The target is a HicB family protein from Pseudomonadota.

Target sequence: MSYLKYKGYLGTIEPDLETGELFGKLAFIRDLVTYAAETLKALEIAFQQSVDGYLEACAEVNKQPDQPFKGTFNVRISPELHRKAVLAASGHSLNAFVSDAIQEKLMRLGV

Starting nanobody, numbered sequentially along the chain: QVQLVESGGGLVQPRGSLRLSCAASGFEFSYTQMSWYRQAPGKEREMVSTINHNGSETNYSDSVKGRFTISRDNAKNTVYLHMNSLKPEDTAVYYCNAYYGGGDPWGQGTQVTVSS

Every structure here, and every rise or fall in binding, is a computed prediction that no measurement has confirmed.

We begin with a mutant carrying E57Y and G102Y, which is predicted to bind much less tightly than its parent, the starting design. In the parent, the binder's Glu57, in CDR2, forms a salt bridge with the target's Lys25 and rests against its Leu32. Gly102, in CDR3, just grazes the target's Glu56. Tyrosine removes the charge at one site and adds a large ring at the other, and the mutant cannot be placed on the target with confidence. Either substitution could be responsible, and we keep neither.

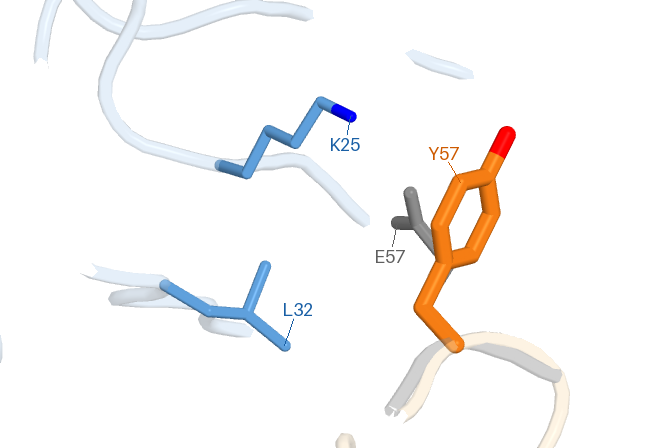
E57Y overlaid on the parent's pose, with the old side chain in gray, the new one in orange, and the target's Lys25 and Leu32 in blue. The close-ups each come from a single predicted structure, whose polar contacts are dashed; the text follows the consensus of the predictions, so the two can differ.

Here's what Y31F does to the binder: it sharply lowers the predicted affinity. Tyr31, in CDR1, lies against the target's Glu21, Ala36, Ala37 and Glu38, and hydrogen-bonds to the glutamates. Phenylalanine keeps the ring but lacks the hydroxyl, and no reliable pose emerges. Perhaps, in this parent, a ring beside acidic residues is poorly accommodated unless it has a polar tip to offer them. Tyr31 stays for now.

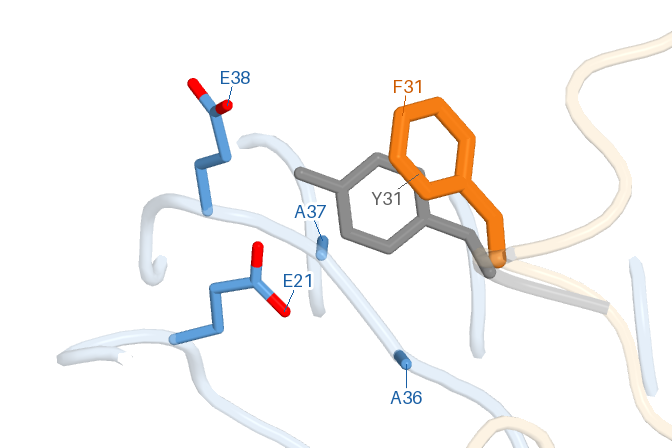
Y31F overlaid on the parent's pose, with the target's Glu21, Ala36, Ala37 and Glu38.

For H53Y, the computed verdict is binding greatly weakened relative to the parent. His53, in CDR2, sits against Phe23 and Ala36 on the target's strands. Tyrosine is also aromatic, but it is longer, and it may not fit the space that suits histidine. With no dependable model of the mutant complex, that remains an inference. We keep the histidine.

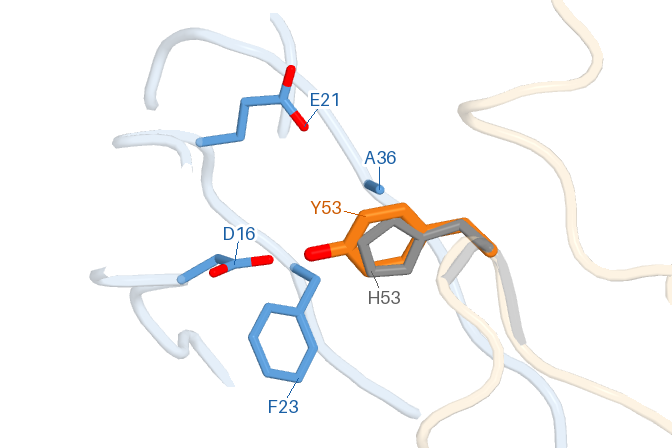
H53Y overlaid on the parent's pose, with the target's Asp16, Glu21, Phe23 and Ala36.

With Q33L, the binder's modelled hold on the target loosens dramatically. Gln33, in CDR1, hydrogen-bonds to the backbone of the target's Leu32 and Thr34 and to the Thr34 side chain, while lying against Val33 and Thr34. Leucine might seem a natural neighbor for a valine, but its side chain cannot hydrogen-bond, and the mutant finds no convincing pose. The likely cost is leaving the target's polar groups without a partner, so the parent stands.

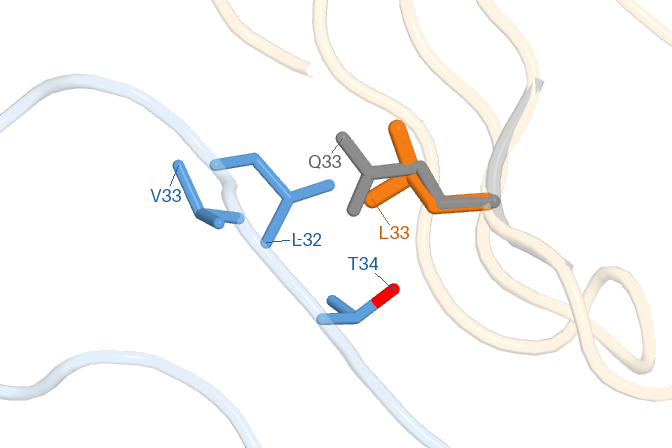
Q33L overlaid on the parent's pose, with the target's Leu32, Val33 and Thr34.

Versus the parent, the Y31I mutant is predicted to be the weaker binder by a wide margin. Isoleucine gives up both the hydroxyl that reaches the target's Glu21 and Glu38 and the ring that covers Ala36 and Ala37. It also branches right next to the backbone, which may be awkward here. The mutant's placement is too uncertain to tell these explanations apart, and we set it aside.

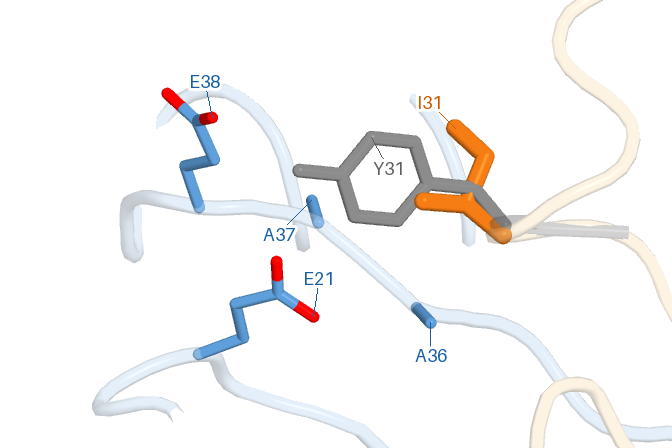
Y31I overlaid on the parent's pose, with the target's Glu21, Ala36, Ala37 and Glu38.

T58D is a probable impairment to binding. Thr58, in CDR2, makes only glancing contact with the target's Leu32, and with aspartate there the pose becomes uncertain. A new charge beside a hydrophobic residue, and next door to the binder's own Glu57, could be unfavorable, but so faint a contact does not really explain the loss. Threonine remains.

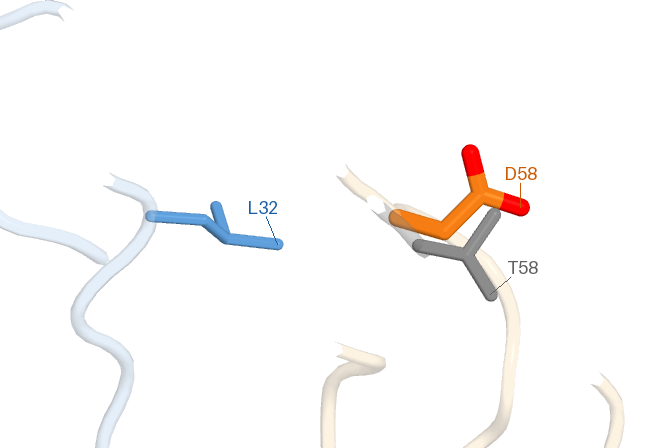
T58D, shown with the target's Leu32.

The N54Q mutant is also expected to bind less tightly than the parent. Asn54, in CDR2, hydrogen-bonds to the target's Asp16, and glutamine, the same amide on a longer arm, does so too. What disappears is elsewhere: the backbone hydrogen bond between the binder's Gly101 and the target's Gln49. Possibly the extra length shifts how the nanobody sits, so that preserving a local contact costs a distant one. We stay with asparagine.

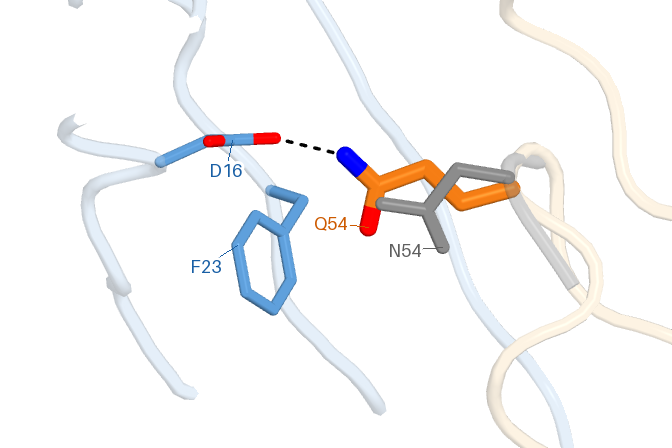
N54Q, shown with the target's Asp16 and Phe23.

What does Q33Y do? It cuts the predicted affinity severely. Tyrosine can hydrogen-bond, but its hydroxyl sits at the far end of a rigid ring, where it is unlikely to reproduce glutamine's bonds to the target's Leu32 and Thr34. Again there is no trustworthy pose. Taken with the leucine result, this suggests that position 33 needs a polar group at about glutamine's reach, and Gln33 is retained.

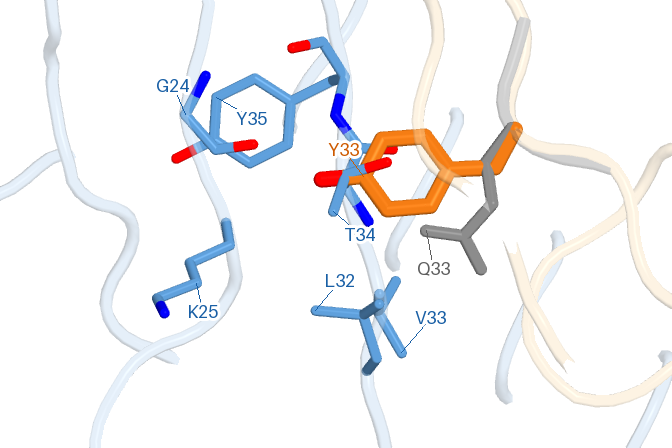
Q33Y overlaid on the parent's pose, with the target's Gly24, Lys25 and Leu32 through Tyr35.

For E57T together with G102E, the prediction is binding far below the parent's. Threonine is short and neutral, so it cannot replace the salt bridge from Glu57 to the target's Lys25. Meanwhile, glutamate at binder position 102 brings a negative charge to a spot that skims the target's Glu56. Both are plausible liabilities, but the mutant has no settled pose and we cannot divide the blame. Both are dropped.

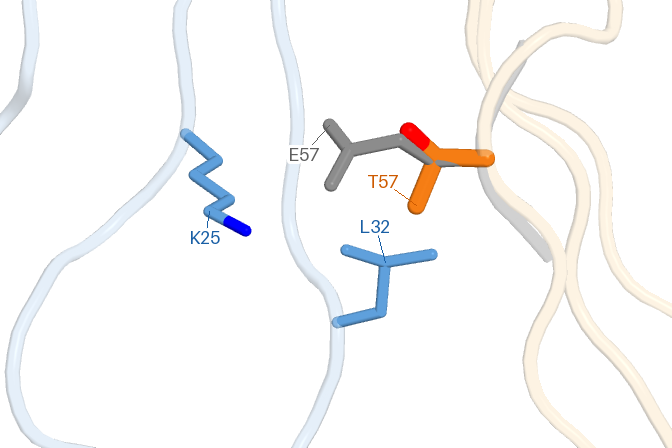
E57T overlaid on the parent's pose, with the target's Lys25 and Leu32.

With E57K, the binder's predicted grip slackens greatly. Where glutamate pairs with the target's Lys25, lysine would present a like charge, and the complex can no longer be modelled confidently. This time position 57 changes alone, so the loss belongs to it. Tyrosine, threonine and lysine all lack the negative charge, which fits the idea that the salt bridge matters. Glu57 stays.

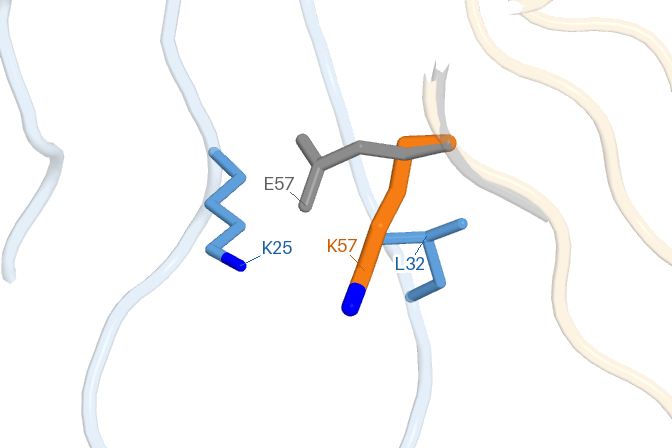
E57K overlaid on the parent's pose, with the target's Lys25 and Leu32.

Compared with the parent, the Y100R mutant is probably the stronger binder. Tyr100, in CDR3, only brushes the target's Gln49, and arginine brushes Gln49 and Gly53 on the same helix. Elsewhere, the hydrogen bond from the binder's Asn54 to the target's Asp16 is lost. These contacts do not account for the gain, and no new salt bridge appears to credit to the charge. This mutant becomes the parent.

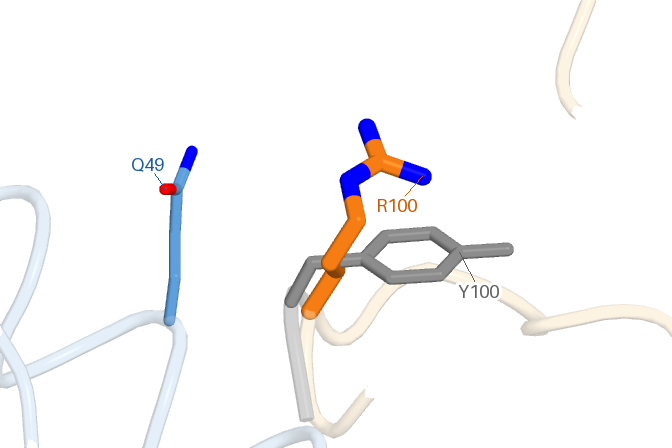
Y100R, shown with the target's Gln49.

Y31L combined with D104N is a probable improvement in binding. Leu31 keeps tyrosine's packing against the target's Ala36 and Ala37, but gives up the contacts with Glu21 and Glu38. In CDR3, the parent's Asp104 lies close to the target's Glu56, negative beside negative. Asparagine removes that charge, settles against Gly53 and hydrogen-bonds to its backbone, while its own backbone bonds to Glu56.

Relief of repulsion is an attractive explanation, but neither substitution is tested alone. We do learn that the hydrogen bonds of Tyr31 are dispensable in this setting. Leucine may fit better than phenylalanine or isoleucine, or the changes in CDR3 may make up for the loss. Both substitutions go forward into the new parent.

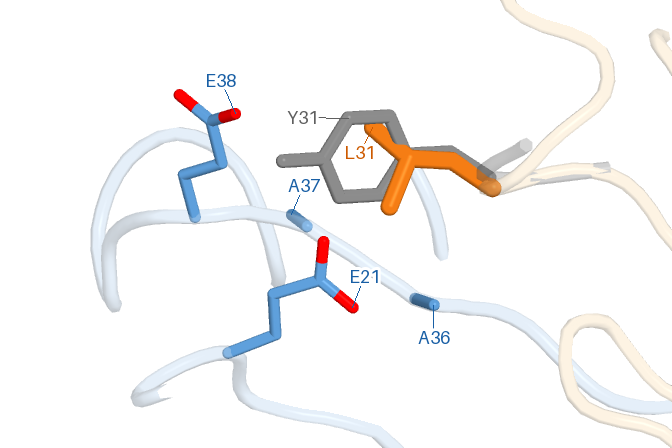
Y31L, shown with the target's Glu21, Ala36, Ala37 and Glu38.

The Y99L mutant is predicted to bind more tightly than that parent. Tyr99, in CDR3, rests on Tyr54 and Ala57 of the target's helix. Leucine keeps Tyr54 and trades Ala57 for Ser50 and Gly53, about a turn earlier. Serine and glycine leave a shallow surface on a helix, and a compact hydrophobic side chain may nestle into it better than a long, flat ring. Leu99 joins the parent.

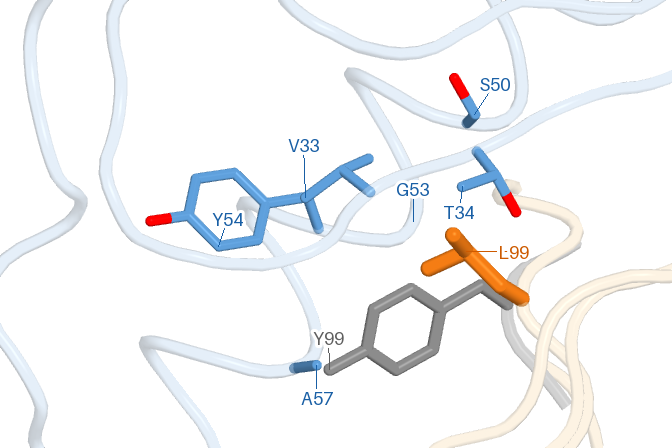
Y99L, shown with the target's Val33, Thr34, Ser50, Gly53, Tyr54 and Ala57.

Now consider G103N, which leaves the computed affinity about where it was. The backbone of Gly103, in CDR3, hydrogen-bonds to the target's Glu56, whereas asparagine makes no consistent contact with the target. That bond seems to be expendable, perhaps because neighboring CDR3 residues can also reach Glu56. With nothing gained, we keep the glycine.

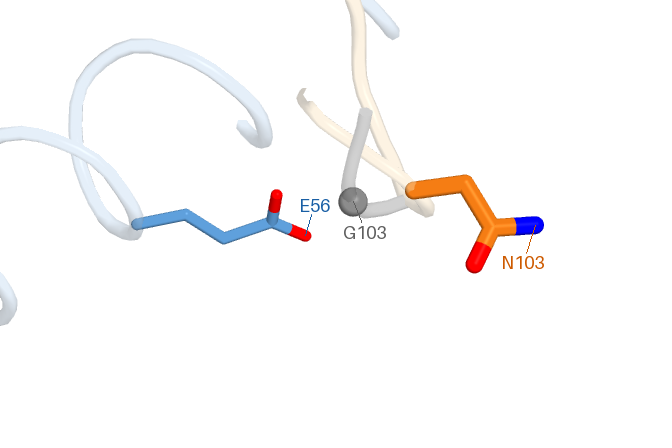
G103N, shown with the target's Glu56.

For N52Q, the predicted call is binding essentially unchanged from the parent. Asn52, in CDR2, leans on the target's Thr34, and glutamine does the same. The site apparently has room for a longer amide but offers it nothing further. Asn52 is retained.

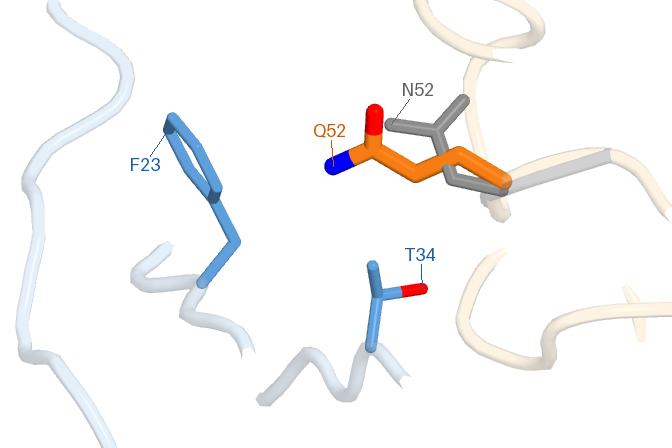
N52Q, shown with the target's Phe23 and Thr34.

With Q33E, the modelled hold on the target stays much the same. Glutamate keeps the hydrogen bonds to the backbone and side chain of the target's Thr34 and packs against Val33. It loses the bond to the Leu32 backbone, as one might expect when the amide's donor group is gone. Unlike leucine and tyrosine, tried in an earlier parent, glutamate is both polar and shaped like glutamine, so bonding to Thr34 at the right distance may be what counts. The parent keeps Gln33.

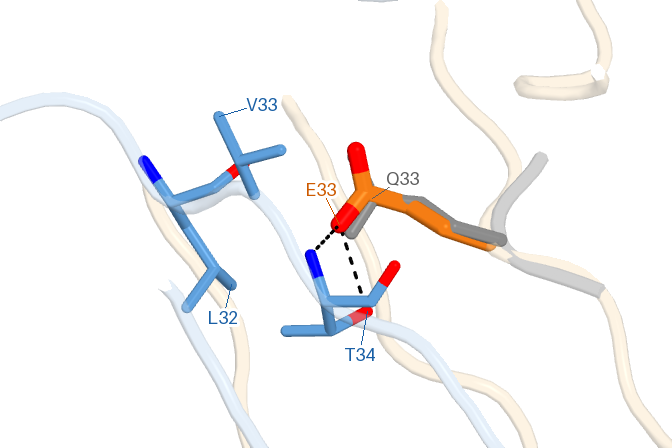
Q33E, shown with the target's Leu32, Val33 and Thr34.

Against the parent, the R100L mutant is probably an equally good binder. Leucine, like arginine, only skims the target's Gln49, although the neighboring Leu99 of the binder loses its contact with the target's Tyr54. Since an uncharged residue does about as well, the earlier gain may owe more to removing tyrosine than to adding a positive charge. Arg100 stays.

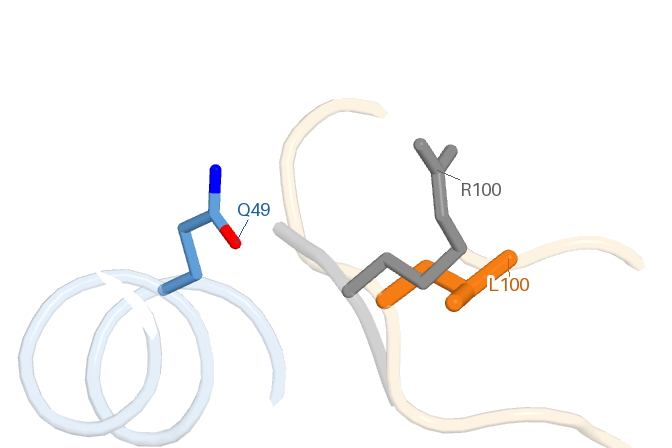
R100L, shown with the target's Gln49.

The best design overall is therefore the one carrying Y31L, Y99L, Y100R and D104N. It is predicted to bind far better than the starting nanobody, and its interface is modelled with confidence.

Final sequence: QVQLVESGGGLVQPRGSLRLSCAASGFEFSLTQMSWYRQAPGKEREMVSTINHNGSETNYSDSVKGRFTISRDNAKNTVYLHMNSLKPEDTAVYYCNALRGGGNPWGQGTQVTVSS

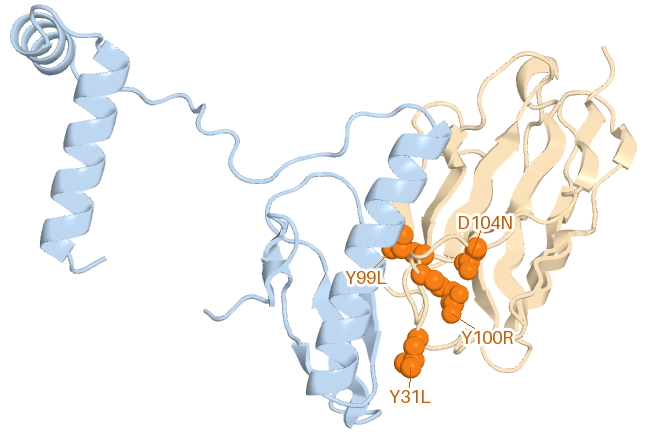
The whole final complex, with the target in pale blue, the binder in pale orange, and the side chains that differ from the start as orange spheres.

So what does this target want from a binder? Along its strands and the adjoining loop, the predictions favor a glutamine or glutamate at binder position 33 to hydrogen-bond with Thr34, an acidic residue at 57 facing Lys25, and histidine at 53 against Phe23 and Ala36. The binder's Thr50 and Asn59 help cover the target's Leu32, and either amide serves at 52. At position 31, leucine on Ala36 and Ala37 is supported only in the company of Asn104 and Arg100.

Along the target's helix, the predictions favor a compact hydrophobic residue at binder position 99, over Ser50, Gly53 and Tyr54, and arginine or leucine at 100. The glycines that follow offer their backbone to Gln49 and Glu56, and a neutral residue at 104 is probably preferable. The framework completes the modelled interface, with the binder's Tyr37 on Val61, its Glu44 on Asn62, and its Arg45 and Trp106 at Glu60.

The predictions argue against a positive charge facing Lys25 and, less directly, a negative one beside Glu56. They also disfavor leucine or tyrosine at binder position 33, tyrosine at 53, glutamine at 54, aspartate at 58 and, at least in the starting design, phenylalanine or isoleucine at 31.